Nanobody swaps against an Adhaeribacter KTSC domain-containing protein

Target, a KTSC domain-containing protein from Adhaeribacter (possibly one domain of it): MNLYDFFGNNHQQRASLVWEQGEFLTIRVSGEYSVCLYSMGNFFAEIWYRIVDNQVDFVRGFKSNALLEPYLELVDLSQIIR

Starting nanobody binder, numbered sequentially and not by an antibody scheme: QVQLQESGGGLVQAGGSLRLSCAASGNSRDLRAMGWYRQAPGKEREFVAAINIFGNPIYADSVKGRFTISRDNAKNTVYLQMNSLKPEDTAVYYCASYRVRYWGQGTQVTVSS

A model of the two together, with the target as the first chain:
């Protein structure tokens, strides 16, 4: 699956794909969200969980390494940029 | 299906220590992606600690330096070592899996002054 095919899915479908096919890398906290980062092989995905009720609010996909900036303090990027 | 079982909660005096455990039954991939949250009465649930795929810990500022998260792959268990406990650490502590949105039933931690 590529990123364009991923974007062809609605919010719930994207989360299901990430849970089925993704590999969890790390987590960050952003306001009221726990943001979980996954590798999808050819791109990255984020699931934004509301901390209060653990509901998925939205799911992002991206290829740009620039969007990994919030994770620099949490991981060695050489281990996830391939 | 993954089930999470927290244990190790209890009553402790301020300045004391507790070690929480979270055992996951099911897929071992879920043990690689575990964390802790807590909720005090009348307050919103908050993040406490997590361990990422590389074994690096992530802590909330309020617990940094006092709490330590660790993983024992042989026992399929994630631990939260809580030292120098304060009354404001009183809460129900929940173990969570990041692969899917599973939360345990929680374990009560009560820190008396």
């Amino acid at each position: 699956m590529n990123l364009y095919d991923f974007f062809g899915n609605n919010h719930q479908q994207r989360a299901s794909l990430v849970w089925e096919q993704g590999e969890f890398l790390t987590i960050r906290v952003s306001g009221e969200y726990s943001v979980c980062l996954y590798s999808m092989g050819n791109f990255f995905a984020e699931i934004w969980y509301r901390i209060v009720d653990n509901q998925v609010d939205f799911v992002r996909g991206f290829k740009s390494n620039a969007l990994l900036e919030p994770y620099l303090e949490l991981v060695d990027l050489s281990q996830i940029i391939r | 299906q993954v089930q999470l079982q927290e244990s190790g909660g209890g009553l402790v005096q301020a300045g004391g220590s507790l070690r929480l455990s979270c055992a996951a039954s099911g897929n071992s991939r879920d043990l690689r992606a575990m964390g802790w949250y807590r909720q005090a009465p009348g307050k919103e649930r908050e993040f406490v600690a997590a361990i990422n795929i590389f074994g690096n810990p992530i802590y909330a500022d309020s617990v940094k330096g006092r709490f330590t998260i660790s993983r024992d792959n042989a026992k399929n268990t994630v631990y939260l070592q809580m030292n120098s406990l304060k009354p404001e650490d009183t809460a129900v502590y929940y173990c969570a899996s990041y692969r899917v949105r599973y939360w345990g039933q929680g374990t009560q931690v009560t820190v008396s002054s």

All structures and binding effects described here were computed, and none was measured.

The first trial, p.Tyr98Phe + p.Arg99Ala in the binder's CDR3, seemed in the prediction to diminish affinity. Tyr98 had rested against target Phe24, Ile27 and Cys36, with a backbone hydrogen bond to target Tyr38, while Arg99 had bonded to the backbone of target Trp19. The swaps removed a hydroxyl and a long, charged side chain, but the variant could not be placed reliably, so the cause remained open. The starting design stayed as the template, the best design so far and the basis for the next trial.

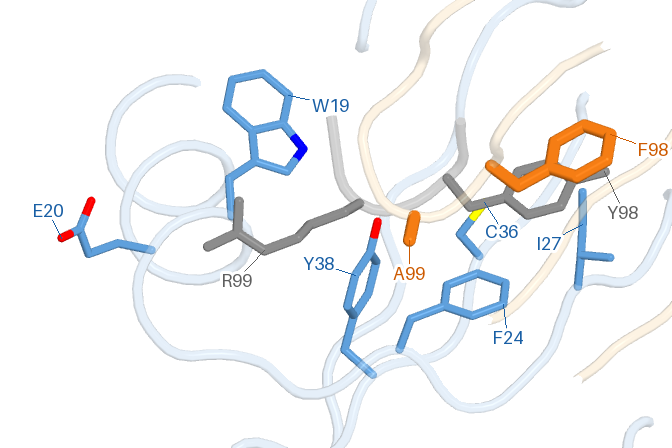
The p.Tyr98Phe + p.Arg99Ala site, with old side chains in gray, new ones in orange, and target residues including Trp19, Phe24 and Tyr38 in blue. In every panel, a dashed line is a polar contact in that particular model; the text counts only contacts that most of the models share.

With p.Ile51Met + p.Ile58Leu in CDR2, predicted binding improved. Binder position 51 only grazed target Phe24 before and after. Ile58 had touched target Leu74, and Leu58 added target Ile27 and Arg28, although binder Arg101 lost contact with target Asn54. Leucine branches farther from the backbone and may have fitted this patch better, but the trial did not separate the swaps. Both entered the template.

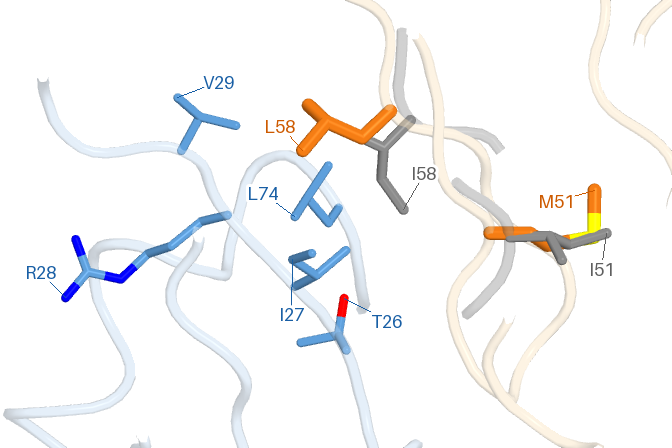
The p.Ile51Met + p.Ile58Leu site, with target Ile27, Arg28 and Leu74.

Introducing p.Leu58Phe + p.Tyr102Trp was predicted to lower binding to the target. Binder Phe58 kept target Leu74 but traded target Ile27 and Arg28 for Val29. In CDR3, Tyr102 had brushed target Asn54, whereas Trp102 found no lasting partner. Either enlarged side chain could have been responsible, and neither was kept.

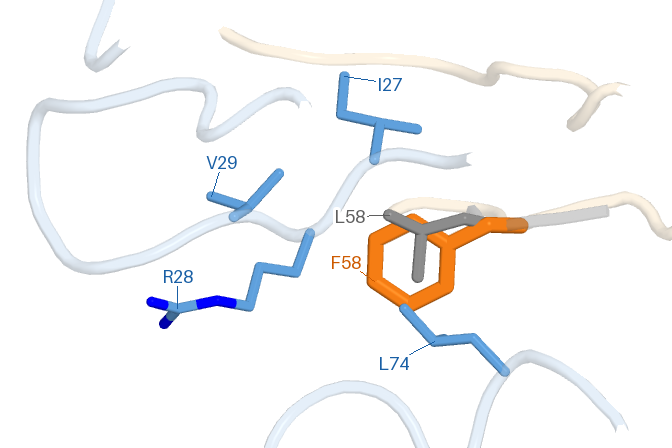
The p.Leu58Phe swap beside target Ile27, Arg28, Val29 and Leu74.

Carrying p.Ala33Glu in CDR1, the binder was expected to attach to the target more firmly. Ala33 had touched only target Phe24. Glutamate retained that contact and also lay against target Tyr38 and hydrogen-bonded to it. Its longer reach and a carboxylate able to accept a bond from the tyrosine hydroxyl probably outweighed a lost bond between binder Asn56 and the backbone of target Leu74. Glu33 joined the template.

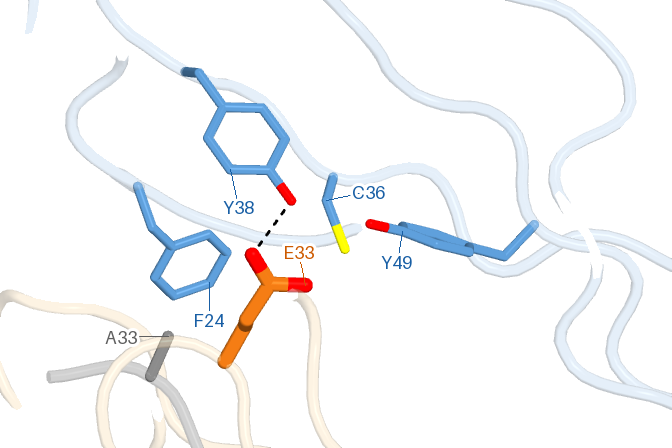
The p.Ala33Glu swap beside target Phe24, Cys36, Tyr38 and Tyr49.

The computed binding call for p.Ile53Tyr + p.Ala96Asp was a loss. In CDR2, Tyr53 reproduced isoleucine's contacts with target Phe24 and Leu25, including the backbone-to-backbone bond with Leu25. In CDR3, Asp96 formed a hydrogen bond to target Asn54, which alanine had scarcely reached. These contacts did not explain the decline, and the template was unchanged.

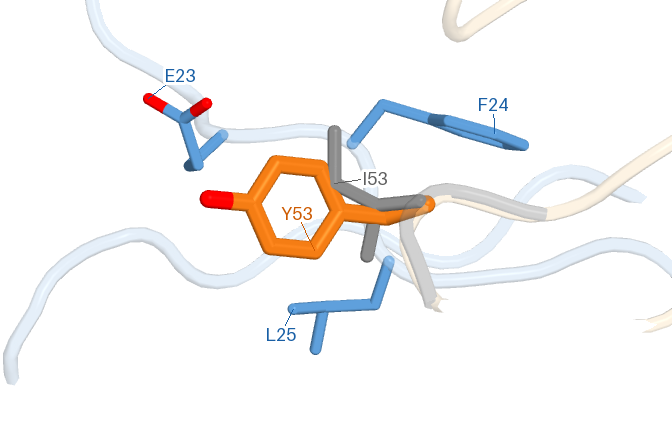
The p.Ile53Tyr swap beside target Glu23, Phe24 and Leu25.

The swap p.Arg99Val seemed to leave predicted affinity about intact. Arginine's hydrogen bond to the backbone of target Trp19 gave way to a faint touch from valine, suggesting that the bond contributed little on balance. With no clear gain, the template kept Arg99.

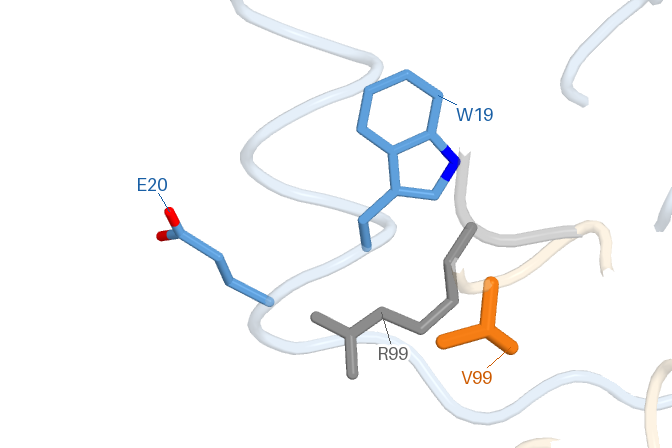
The p.Arg99Val swap beside target Trp19 and Glu20.

With p.Leu58Tyr, modelled binding weakened sharply. Leu58 had sat against target Ile27 and Arg28, and no dependable bound arrangement emerged for the variant. Together with the earlier phenylalanine trial, this single swap suggested that the patch suited a branched aliphatic side chain better than a broad, rigid ring. Leu58 stayed.

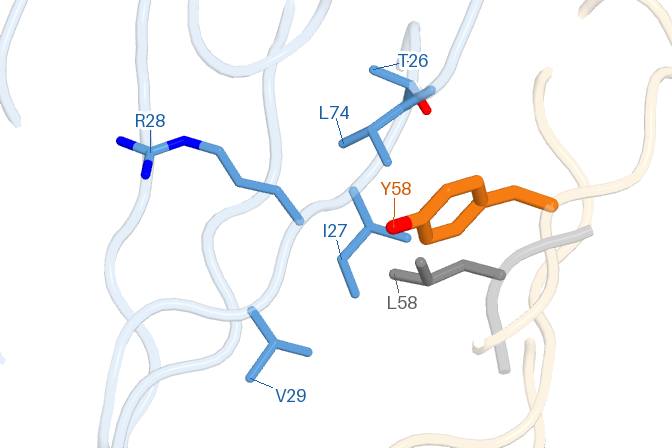
The p.Leu58Tyr site, with target Ile27, Arg28 and Leu74.

Introducing p.Met51Ile + p.Val100Pro was predicted to lower binding greatly. Met51 had only skimmed target Phe24, and Val100 in CDR3 had made no consistent contact, so the old contacts offered no explanation. The variant's placement was uncertain. Proline restricts the backbone and might have distorted CDR3, but its effect was not separated from the return to isoleucine. Both swaps were dropped.

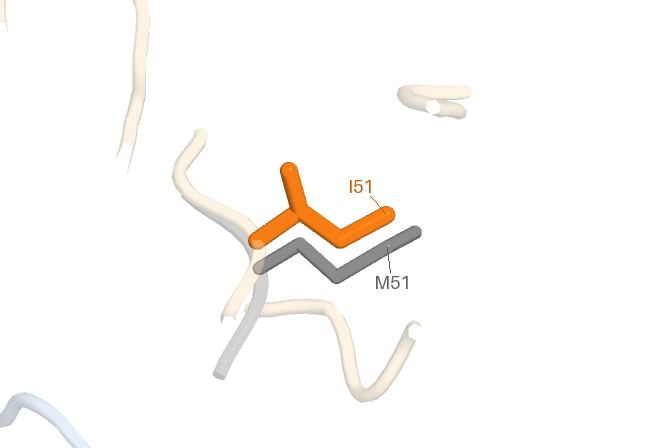
The p.Met51Ile swap, with the variant laid onto the earlier design's pose and no target residue close enough to draw.

Carrying p.Asn52Trp + p.Arg101Ala, the binder was expected to attach far less firmly. Asn52 in CDR2 had touched and hydrogen-bonded to target Thr26. Tryptophan spread across target Phe24 through Ile27 and bonded to the backbone of target Leu25 instead, while binder Ile53 lost both its packing and its backbone bond there, and binder Phe54 left target Val75. In CDR3, Ala101 met target Tyr49, replacing arginine's light contacts with target Asn54, Gln55 and Val56.

Binder Arg45 also gained contact with target Ile51, and the backbones of binder Ser97 and Tyr102 bonded to target Asn54. These additions apparently did not offset the disturbance to CDR2, possibly caused by the bulky indole, although neither swap was tried alone. The template stood.

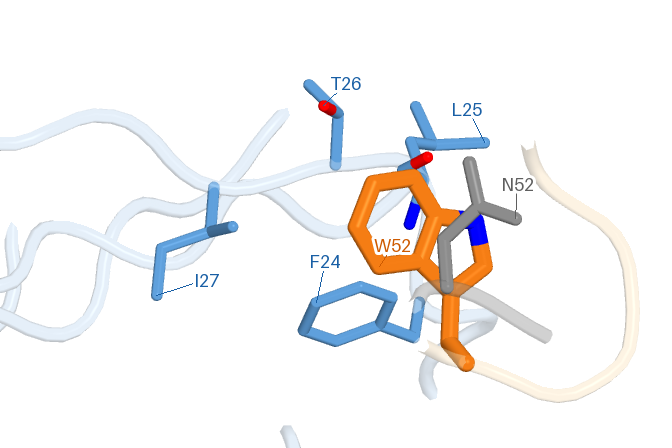
The p.Asn52Trp swap beside target Phe24 through Ile27, with the old binder laid onto the new pose.

For p.Arg29Phe in CDR1, the computed binding call was a loss. Arg29 had hydrogen-bonded to the backbone of target Gly22. Phenylalanine's side chain cannot donate such a bond and made no stable contact in its place, which probably accounted for the result. Arg29 was retained.

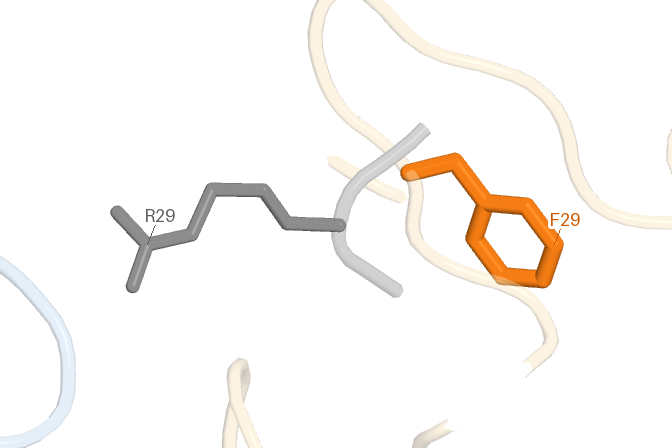
The p.Arg29Phe swap, with the old binder laid onto the new pose and no target residue close enough to draw.

The pair p.Arg29Glu + p.Phe54Tyr seemed to diminish predicted affinity severely. Glu29 likewise lost the bond to target Gly22, and it reversed the charge. In CDR2, Tyr54 preserved phenylalanine's packing against target Val75 and Gln79 and added a bond to the latter's backbone. Losing Arg29 was a plausible contributor, given the previous trial, but a cost from the new hydroxyl could not be excluded. Neither swap was adopted.

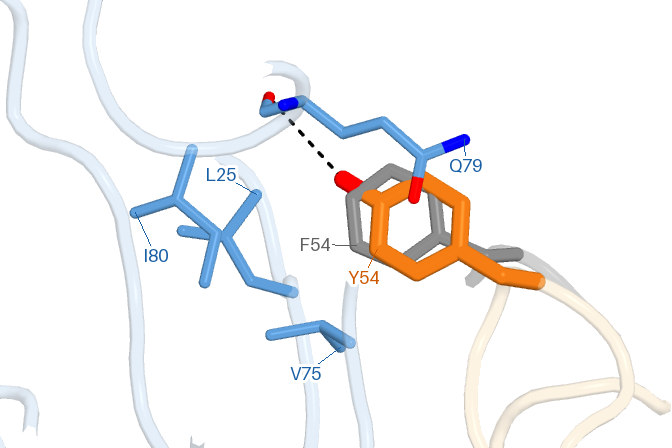
The p.Phe54Tyr swap beside target Leu25, Val75, Gln79 and Ile80.

With p.Phe54Leu + p.Asn56Tyr, predicted binding weakened greatly. Phe54 had covered target Val75 and Gln79, and Asn56 had leaned on target Leu74. The variant gave no trustworthy complex, so reduced packing at binder position 54 and crowding at 56 remained only possibilities. The template kept both original residues.

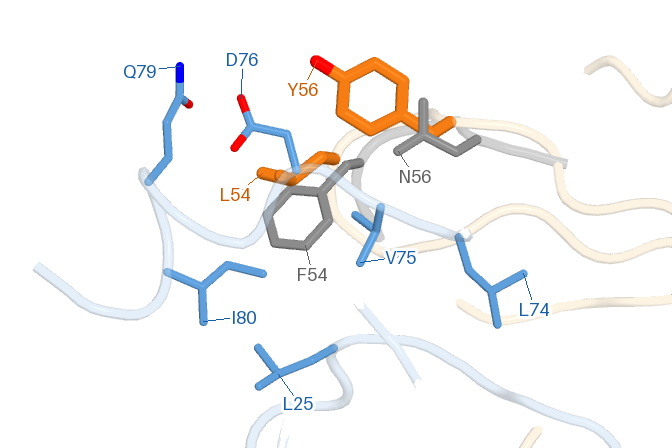
The p.Phe54Leu + p.Asn56Tyr site, with target Leu74, Val75 and Gln79.

Introducing p.Ala96Gly + p.Tyr98Leu was expected to lower binding steeply. In the template, Ala96 had lightly touched target Asn54, and the backbone of Tyr98 had bonded to target Tyr49. The variant could not be positioned with confidence. Glycine may have loosened CDR3, or leucine may have been a poor substitute for the aromatic ring. The pair was discarded.

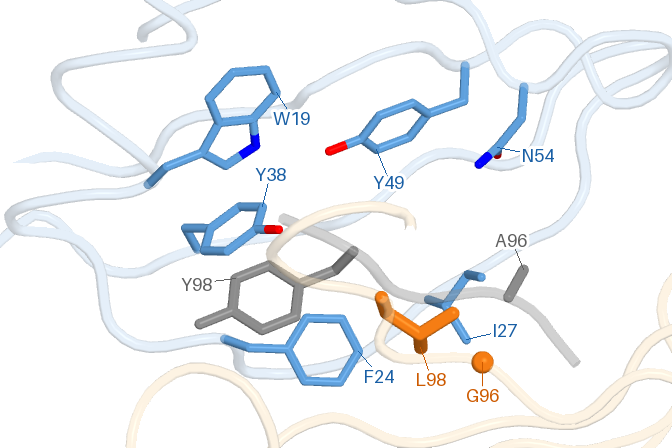
The p.Ala96Gly + p.Tyr98Leu site, with target Phe24, Ile27, Tyr49 and Asn54.

Carrying p.Tyr102Gly, the binder was predicted to attach more firmly. Both residues made only marginal contact with target Asn54, so the contacts did not account for the gain. Removing a large ring may have let CDR3 settle more comfortably. Gly102 went into the template.

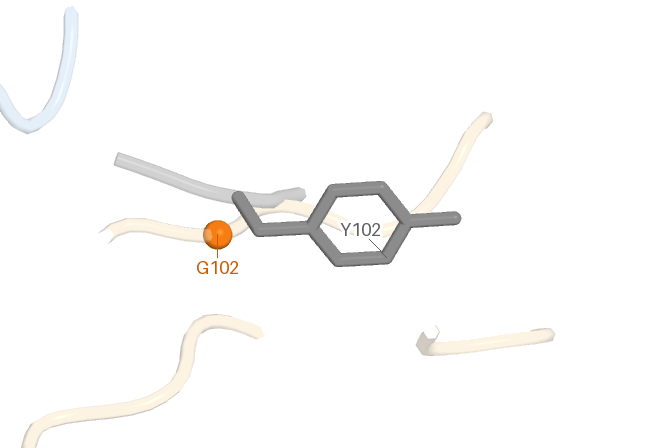
The p.Tyr102Gly swap, with no target residue close enough to draw.

The modelled binding call for p.Asn56Asp was a large loss. In the current template, Asn56 lay against target Leu74 and once more bonded to its backbone, whereas Asp56 merely grazed target Val75. Binder Asn52 also lost its bond to target Thr26, and binder Phe54 its contact with target Gln79. Aspartate has nearly the same shape but replaces a hydrogen-bond donor with a negative charge, which likely suited this spot poorly and unsettled the rest of CDR2. Asn56 stayed.

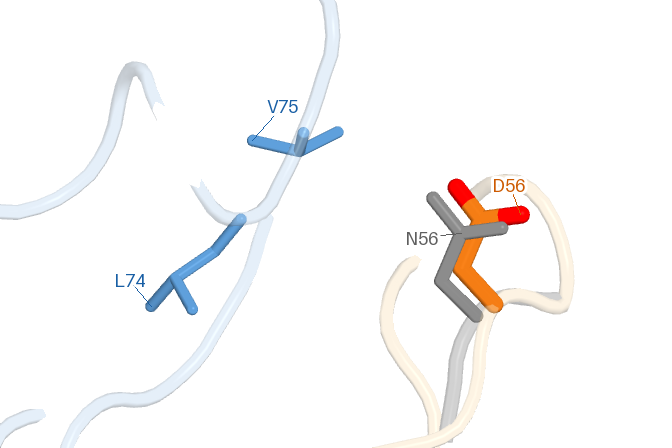
The p.Asn56Asp swap beside target Leu74 and Val75.

The pair p.Val100Thr + p.Gly102Arg seemed to enhance predicted affinity. Binder position 100 had no persistent target contact with either residue. Arg102 turned glycine's slight touch on target Asn54 into a hydrogen bond, made through its own backbone, which hinted at a change in loop positioning. Meanwhile, binder Tyr98 lost its backbone bond to target Tyr49, and binder Glu44 came near the similarly charged target Glu32. Neither swap could be credited alone, and both entered the template.

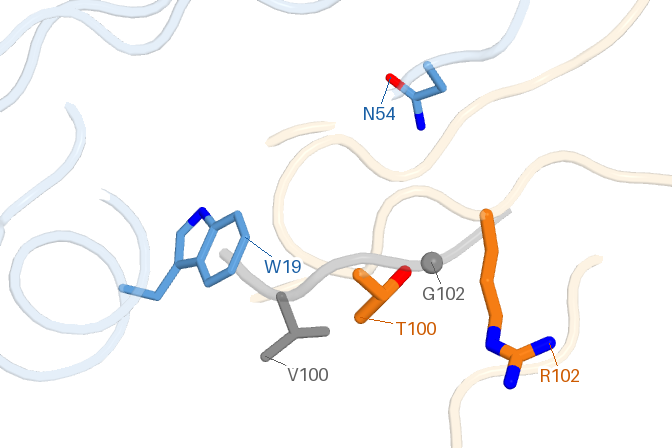
The p.Val100Thr + p.Gly102Arg site, with target Trp19 and Asn54.

With p.Tyr98Leu + p.Arg101Tyr, computed binding weakened drastically. Tyr98 had spanned target Ile27, Ser34, Cys36 and Tyr49. Leucine kept only Ile27 of these, adding target Phe24 and a backbone bond to target Tyr38. Arg101 had lain against target Trp19 and Val56, whereas Tyr101 met target Ser34, Tyr49 and Asn54 and bonded to the serine.

Binder Phe54 gained target Ile80, and binder Arg99 gained target Phe24 and a bond to the backbone of target Gly22. However, binder Glu33 lost its bond and packing with target Tyr38, and binder Ala50 left target Ile27. The rearrangement appeared to sacrifice more useful contacts than it created, and it was not kept.

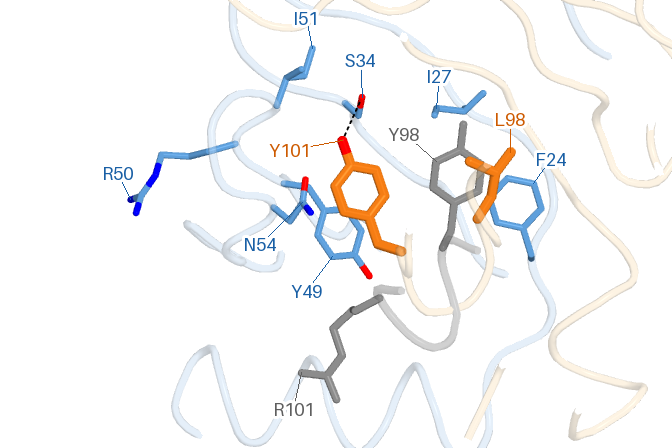
The p.Tyr98Leu + p.Arg101Tyr site beside target Phe24, Ile27, Ser34 and Tyr49, with the old binder laid onto the new pose.

The best design overall carried p.Ala33Glu + p.Ile51Met + p.Ile58Leu + p.Val100Thr + p.Tyr102Arg. It was predicted to bind far better than the starting nanobody, with a confidently modelled interface.

Final sequence: QVQLQESGGGLVQAGGSLRLSCAASGNSRDLREMGWYRQAPGKEREFVAAMNIFGNPLYADSVKGRFTISRDNAKNTVYLQMNSLKPEDTAVYYCASYRTRRWGQGTQVTVSS

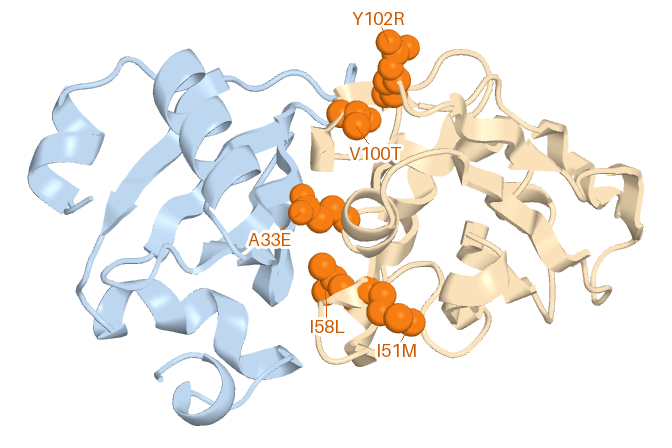
The whole final complex, with the target in pale blue, the binder in pale orange, and side chains that differ from the start as orange spheres.

The predictions favored a binder that covered the target strand from Phe24 to Val29 with well-fitted, mostly nonpolar side chains. Binder Ile53 lay on target Phe24 and Leu25, Ala50 and Leu58 on target Ile27, and framework Phe47 on target Val29. On either side, binder Phe54 covered target Val75 and Gln79, and binder Tyr98 reached target Cys36 and Tyr49, although those aromatics were only ever replaced in paired swaps. The favored polar residues were Glu33 for target Tyr38, Arg29 for the target Gly22 backbone, and neutral asparagines at 56 and, less certainly, 52, for target Leu74 and Thr26. Binder position 99 tolerated valine, while 102 did better with glycine than tyrosine, and better again with arginine accompanied by Thr100.

In the binder, the predictions disfavored aromatic rings at 29 and 58 and aspartate at 56. On paired evidence only, they also disfavored tryptophan at 52, leucine at 98 and proline at 100. Extra contacts did not bring a predicted gain when the CDR2 backbone pairing with target Leu25, or the bond from binder Glu33 to target Tyr38, was lost along the way.